# Shaping a minibinder against a VapC toxin

The target is a VapC family toxin from a type II toxin-antitoxin system of Salinibacter sp.

Target sequence: MKLLLDTYTLIYALARPDDLKEPAQTELADPENEVFFTPANVWEIEIKVSIGKLERPATDVVRAAQSSFTELLISSAHAATAGQLPMHHRDPFDRVIIAQGQEEGCTIVTPDDKFPLYDVDVIDG

Starting binder: MARSRRSRSLLGAAREIFRRYKRGEHPPEEVAALVQRVMAAFRRNPKRTRREIERLSRWLEEHADELDEVLLIVVKYGLWRLRRLIRQSQ

This is the structural model for those sequences.
Amino acid sequence: MKLLLDTYTLIYALARPDDLKEPAQTELADPENEVFFTPANVWEIEIKVSIGKLERPATDVVRAAQSSFTELLISSAHAATAGQLPMHHRDPFDRVIIAQGQEEGCTIVTPDDKFPLYDVDVIDG
Amino acid sequence: MARSRRSRSLLGAAREIFRRYKRGEHPPEEVAALVQRVMAAFRRNPKRTRREIERLSRWLEEHADELDEVLLIVVKYGLWRLRRLIRQSQ
């Protein structure tokens, strides 16, 4: 499978992987799976650090992700799809992640209850 | 004659990665290659591989303050993944 991590799952995978739910732990460990992260994760982390909602060591997670996972770049097609999604989820970072999952055939690893409302496969994170 | 012994042990390979990173070399593919090498070794000799994983774990704990923080995160993730695969393959 091609796995795409939401921002929560990315942080926990690299900081406290045992705190993820069992489906996420199983699939992250499986060598048959490709694991992706997205600039949307990076953008959300950096904003939250800037506004004091995350502490500065969270940026080490971003750098570790560049060595541990594959970056799935955001295209204009992803951005267009994100803008056109039904309004179940209003968070622009999460809408980009959903759009990337749909366009690239990824399964999204996330604890967020709104992701399954879209036409995308989801693993509980 | 015994030149490959250090490069074949998990602890020796991991220490070499940290040493090269400290010198400004950025070996992103080497951690992934090391994980694959360890999984192949586990299939051949599970008991020895478990001992090597534990030896690396102890070394990381003893030297954590001396190691690059980002690379420490990367190696710990790889180690967590290895331990989980080993438990699942029993």

Every structure and binding effect here is a computer prediction, not a measurement.

## The two helices facing the target

The first variant makes V70Q and W80K in the binder's fifth helix. V70 rests against target D60, R63 and A64, while W80 covers target P17, Q25 and L28 and hydrogen bonds to D18. Predicted affinity falls sharply against the parent, the best design so far, which is replaced only when a variant beats it. No reliable bound structure emerges, perhaps because two flexible polar side chains cannot replace the lost nonpolar packing.

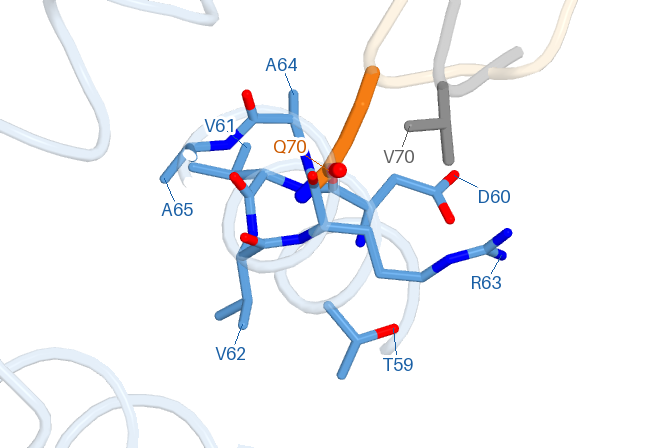
V70Q, overlaid on the parent's pose near target D60, R63 and A64, with the old side chain gray, the new one orange and target residues blue. Dashes in these pictures mark polar contacts in a single prediction; only those that persist from model to model count as bonds in the text.

Next come A40K in the third helix and D65P in the fourth, where neither original residue steadily touches the target. Predicted affinity rises, and both are kept. K40 only grazes target P31, but binder E29, Q36 and M39 gain contacts, suggesting that the third helix settles closer.

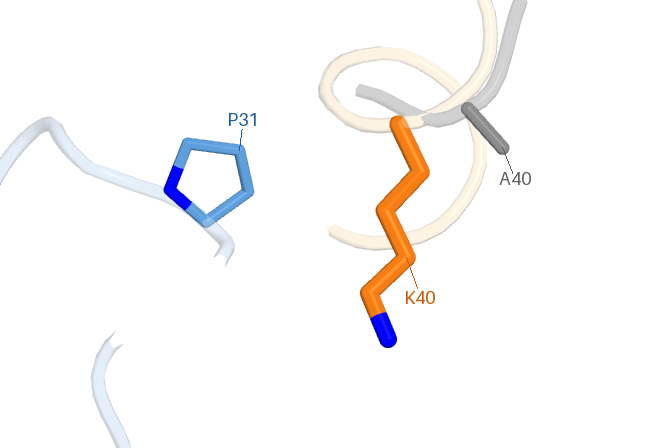
A40K beside target P31, with the old binder overlaid on the new pose.

M39A trims a methionine lying on target A29 and P31, and E69S removes a negative charge near target D60. Predicted affinity rises again, making this the parent. A39 still reaches P31, and S69 hydrogen bonds to D60. Relief of charge repulsion is a plausible contributor.

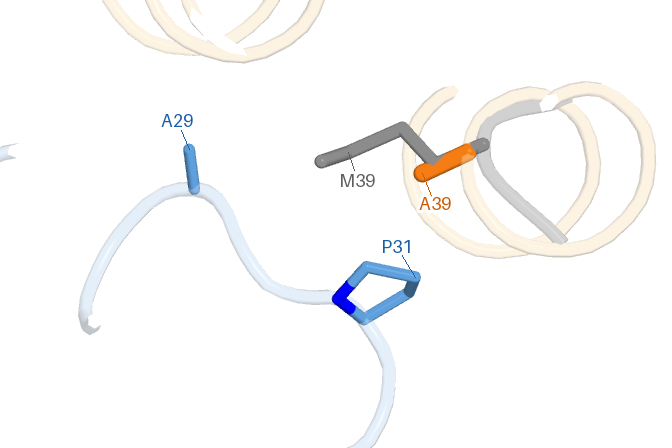
M39A with target A29 and P31.

R5L changes a residue with no steady target contact, while R43K changes one that forms a salt bridge with target D30 and leans on P31. Predicted affinity holds level. Lysine preserves both contacts, so either positive side chain seems to serve.

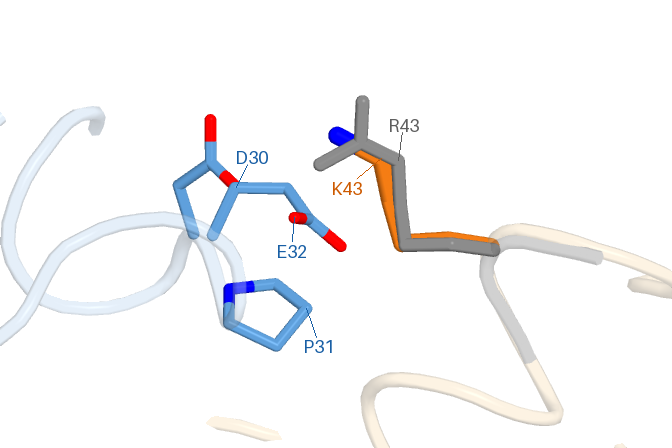
R43K with target D30, P31 and E32.

## The fifth helix around position 80

W80F shrinks the ring over target P17, Q25 and L28, and L85Q replaces a leucine touching target P31. The result is a large fall in predicted affinity. F80 loses L28 and, lacking tryptophan's ring NH, the D18 hydrogen bond. Q85 touches target A29 and P31, while binder R81 loses its bond to the A29 backbone. Either substitution could be responsible.

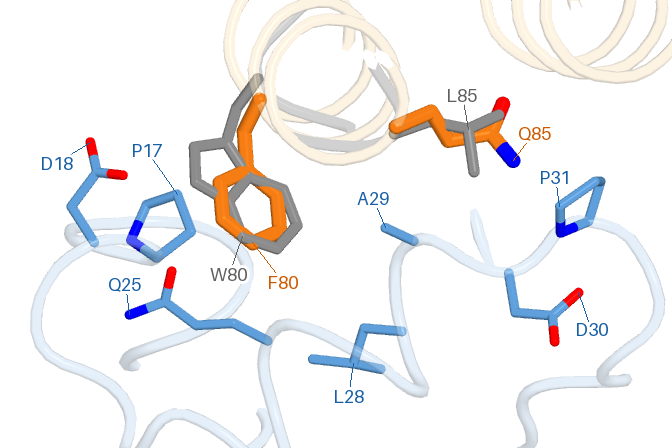
W80F and L85Q with target P17, D18, Q25, L28, A29 and P31.

A32T alters a residue that skims target S67 and S68. Its partner, R84Y, replaces an arginine that pairs with target E22 and hydrogen bonds to Q25 and T26. Predicted affinity barely moves. T32 bonds to the S67 backbone, Y84 bonds to E22 and T26, and binder R87 pairs with target D18, perhaps offsetting the lost salt bridge.

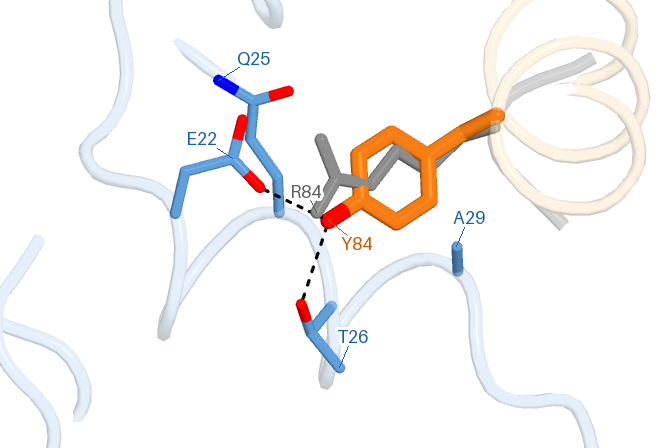
R84Y with target E22, Q25, T26 and A29.

W80F returns alongside I73T, which replaces an isoleucine nestled against target L14, D60 and A64. Predicted affinity is about unchanged. F80 sheds the same contacts as before, while T73 keeps L14 and A64 and hydrogen bonds to target T59. Either threonine compensates, or phenylalanine costs little.

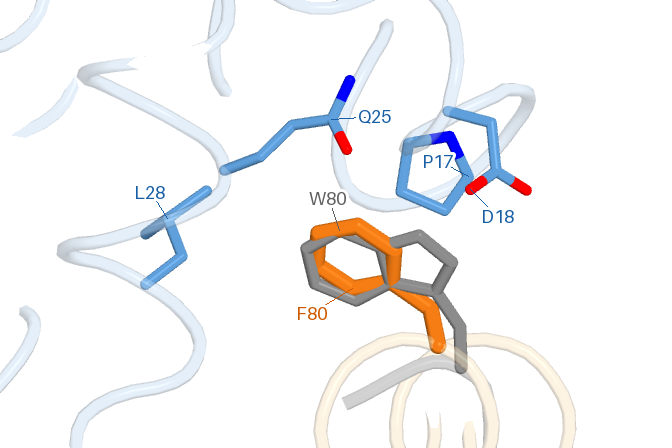
W80F with target P17, D18, Q25 and L28.

Another variant combines W80F with L85R, at the leucine on target P31. Predicted affinity falls steeply. R85 reaches target A29 and P31, but binder E29, Q36 and A39 lose contacts. Both poor W80F variants make position 85 polar, which suggests that this spot prefers a hydrophobic side chain.

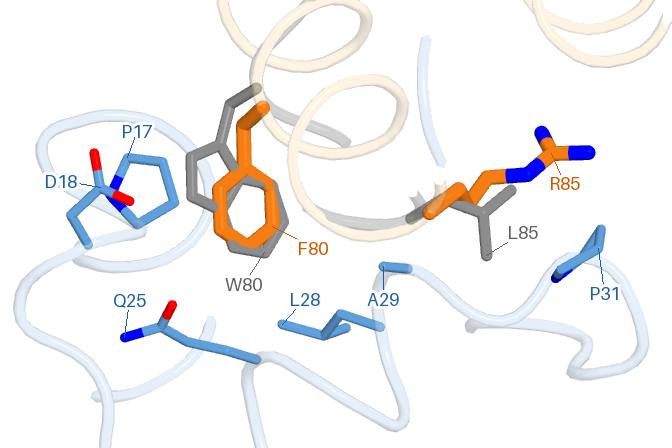
W80F and L85R with target P17, Q25, L28, A29 and P31.

## The middle of the fifth helix and its neighbors

I73N changes the isoleucine on target L14, D60 and A64, and R81K changes an arginine bonded to the backbone of target L28 and A29. Predicted affinity falls. N73 bonds to the L14 backbone, but K81 makes neither of arginine's bonds, and binder R43 and S69 lose their polar partners. Arginine's broad head may bridge neighboring backbone carbonyls better than lysine's single amine.

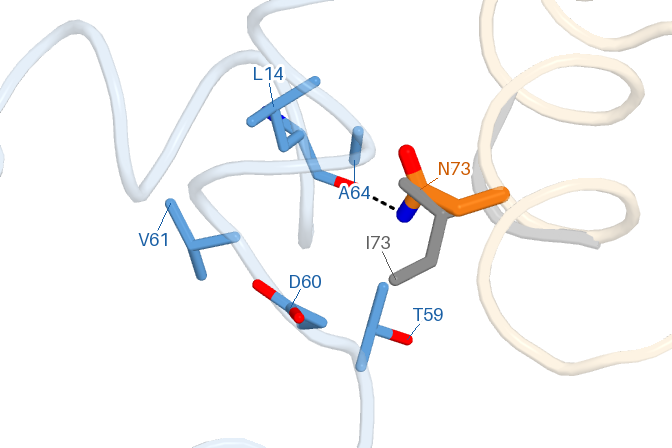
I73N with target L14, T59, D60 and A64.

V74L enlarges a valine touching target A64, while Y77L removes a ring seated against target A13, L14 and F69. This time predicted affinity falls a long way. L74 adds target S67, but L77 retains only F69, and third-helix contacts slip. Leucine is probably too short to span this hydrophobic patch.

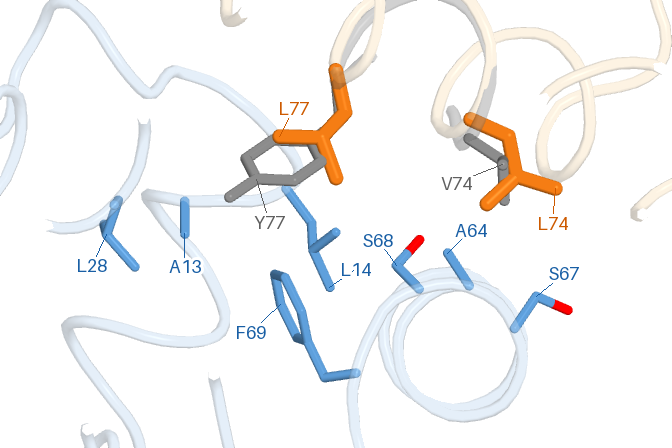
Y77L and V74L with target A13, L14, A64, S67 and F69.

I73K and W80N replace the side chains over target L14 and P17, respectively. Predicted affinity falls heavily, and the binder cannot be placed with confidence. Losing two hydrophobic contacts together is a likely cause.

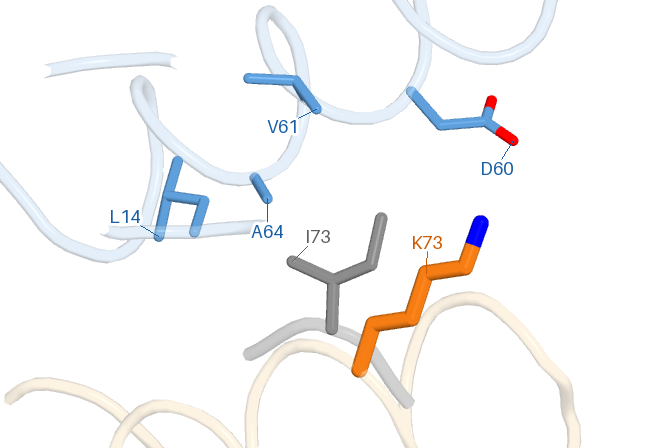
I73K, overlaid on the parent's pose near target L14, D60, V61 and A64.

Q36V replaces a glutamine bonded to the backbone of target P31, and W80V replaces the ring over target P17 and Q25. Again there is a large fall in predicted affinity, with no dependable bound structure. Valine offers neither a side-chain hydrogen bond nor a broad flat face, and either loss may matter.

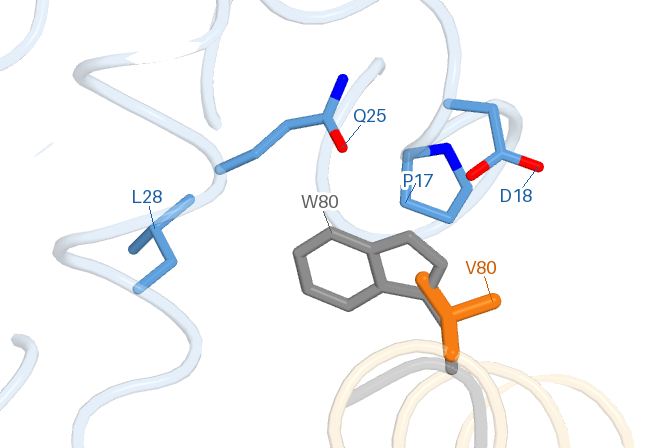
W80V with target P17, D18, Q25 and L28.

V38A, at a position without steady target contact, now accompanies W80F at that same ring. Predicted affinity rises, and both join the parent. F80 holds target P17 and Q25, binder L85 gains target A29, and binder Q88 bonds to target T26. A38 makes no steady contact either, so the cause is unclear, though the helices may settle differently.

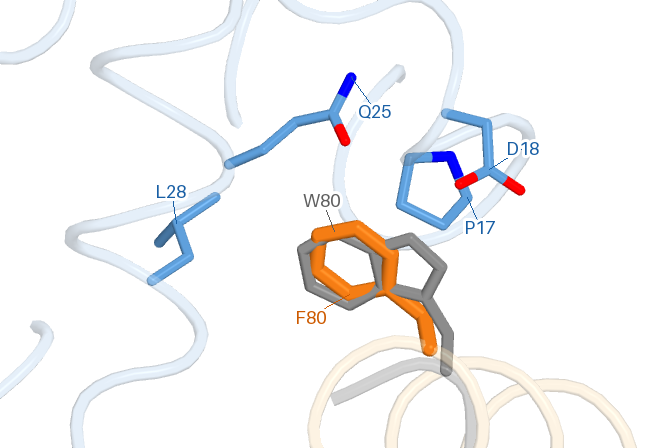
W80F among target P17, D18, Q25 and L28.

P28D replaces a proline resting on target S67, and Y77Q replaces the tyrosine on target A13, L14 and F69. Predicted affinity falls sharply. D28 forms a salt bridge with target R63, but Q77 keeps only F69. Leucine lost the same contacts, strengthening the case for a large ring here.

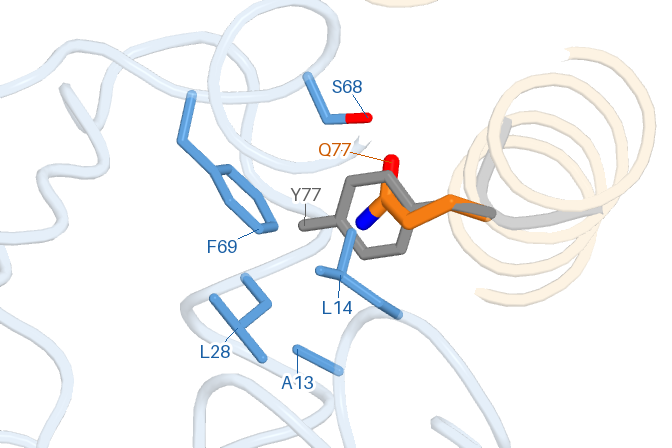
Y77Q with target A13, L14 and F69.

## Along the target's E22 to P31 stretch and beside T59

F80W restores tryptophan over target P17 and Q25, while R84K changes the arginine paired with target E22. Predicted affinity stays about the same. W80 regains target L28 and D18, and K84 keeps the salt bridge but loses the bond to target T26. Both aromatic rings appear acceptable at position 80.

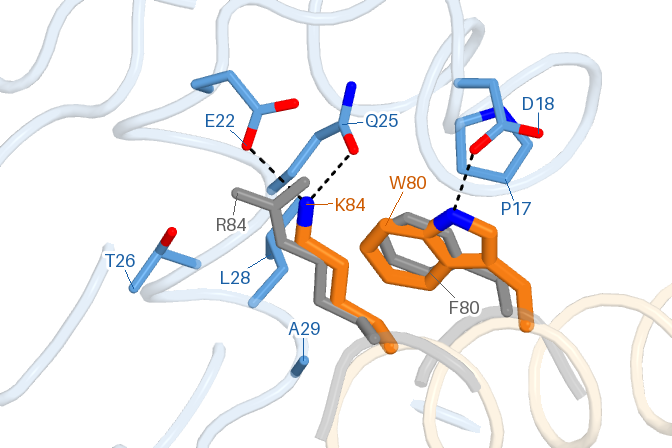
R84K and F80W with target P17, D18, E22, Q25 and T26.

A39L enlarges the alanine on target P31, and I73Q replaces the isoleucine on target L14, D60 and A64. Predicted affinity falls. L39 gains no new partner, Q73 only brushes L14 and A64, and binder V74, Y77 and L85 lose some packing. A looser fit along the fifth helix probably contributes.

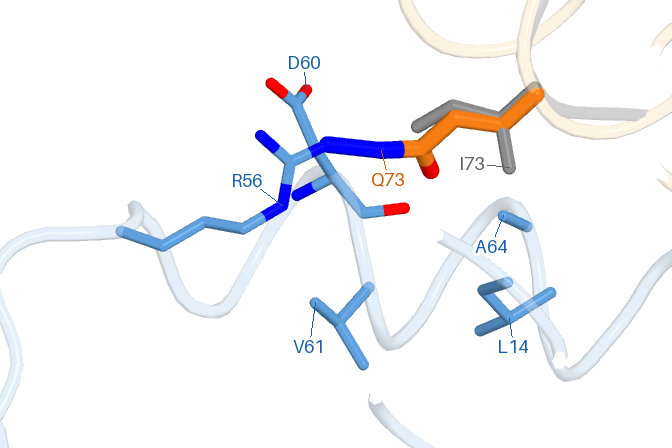
I73Q with target L14, D60 and A64.

A39M and K40A return two residues touching target P31 to their starting identities. The pair brings a fall in predicted affinity. M39 adds target A29 as binder L85 loses it, and A40 has no steady contact. This hints that the earlier gains owed something to these positions, without separating them.

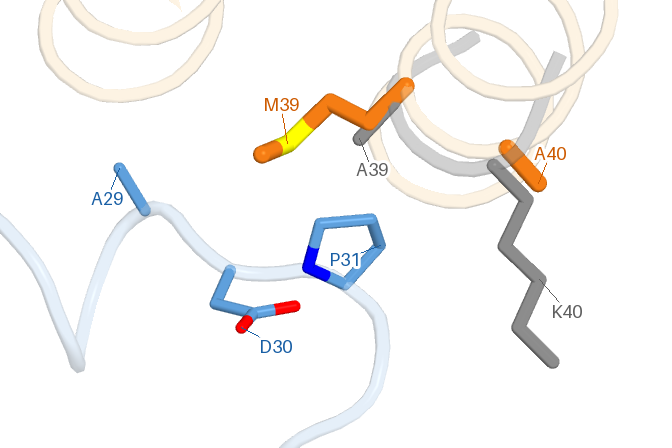
A39M and K40A with target A29, D30 and P31.

W59F, I73T and R84V arrive together. W59 has no steady target contact, I73 sits on target L14, D60 and A64, and R84 bonds to target E22, Q25 and T26. Predicted affinity rises, and all three carry forward. T73 bonds to target T59 while still touching L14 and A64, though binder S69 loses its D60 bond. V84 lies against target Q25 and A29, binder R83 pairs with target D18, and binder R87 bonds to Q25. These new polar contacts may outweigh the lost ones, but no single substitution can claim the gain.

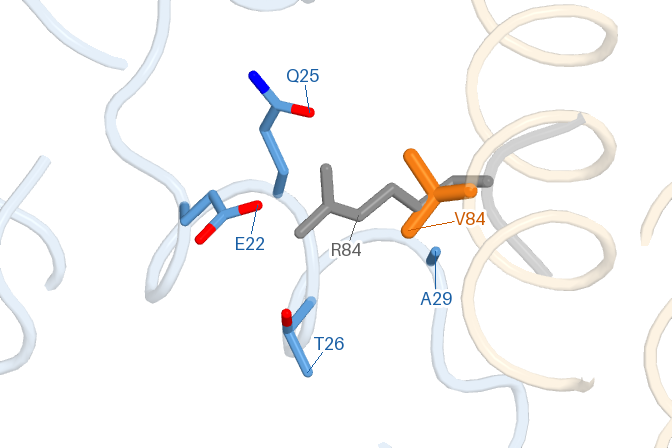
R84V with target E22, Q25, T26 and A29.

H26N changes a loop residue that grazes target R63, and R83K changes the arginine paired with target D18. Predicted affinity is essentially steady. Both contacts persist, suggesting that charge matters more than shape at position 83.

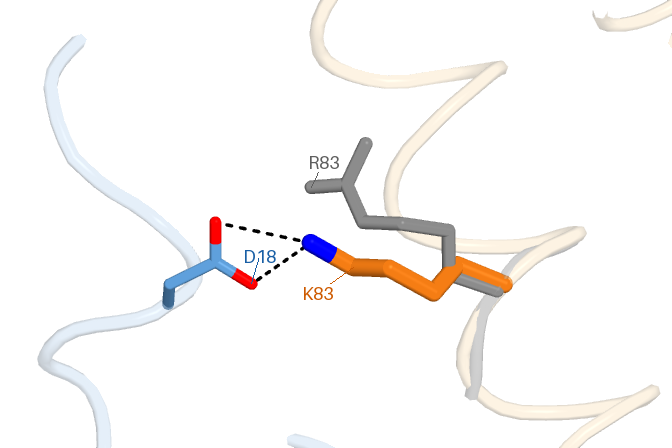
R83K with target D18.

## The whole interface

The best design carries V38A, M39A, A40K, W59F, D65P, E69S, I73T, W80F and R84V. Its predicted affinity is far above the starting binder's, and its interface is modelled with confidence.

Final binder: MARSRRSRSLLGAAREIFRRYKRGEHPPEEVAALVQRAAKAFRRNPKRTRREIERLSRFLEEHAPELDSVLLTVVKYGLFRLRVLIRQSQ

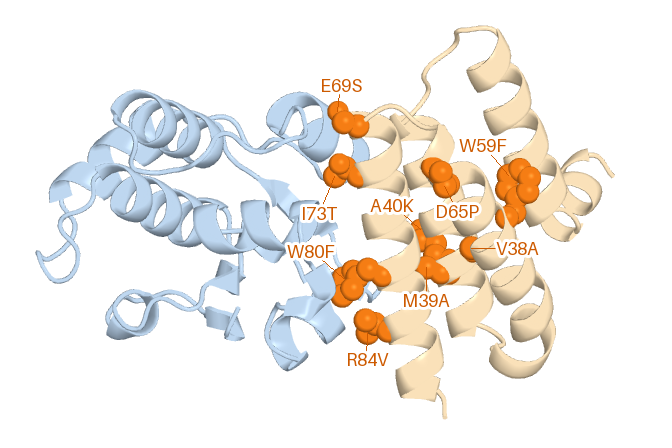
The final complex, with the target pale blue, the binder pale orange and side chains that differ from the start as orange spheres.

Because substitutions always come in groups, the preferences at single positions are inferences. The predictions favor a fifth helix with two aromatic anchors: tyrosine at 77 against target A13 and F69, and phenylalanine or tryptophan at 80 over target P17 and Q25. Around them, they favor branched isoleucine or threonine at 73, leucine at 85, and arginine at 81 to bond with the target backbone.

At the edges, the favored binder has positive side chains at 43 and 83 facing target D30 and D18, and a small neutral one at 69 near target T59 and D60. Binder Q36, A39 and K40 suit the surface around target P31, while position 84 tolerates varied chemistry.

The predictions argue against giving up either aromatic ring, making position 85 polar, placing asparagine, glutamine or lysine at 73, or setting a negative charge beside target D60. In these variants, an added polar contact at the rim does not make up for lost packing at the center.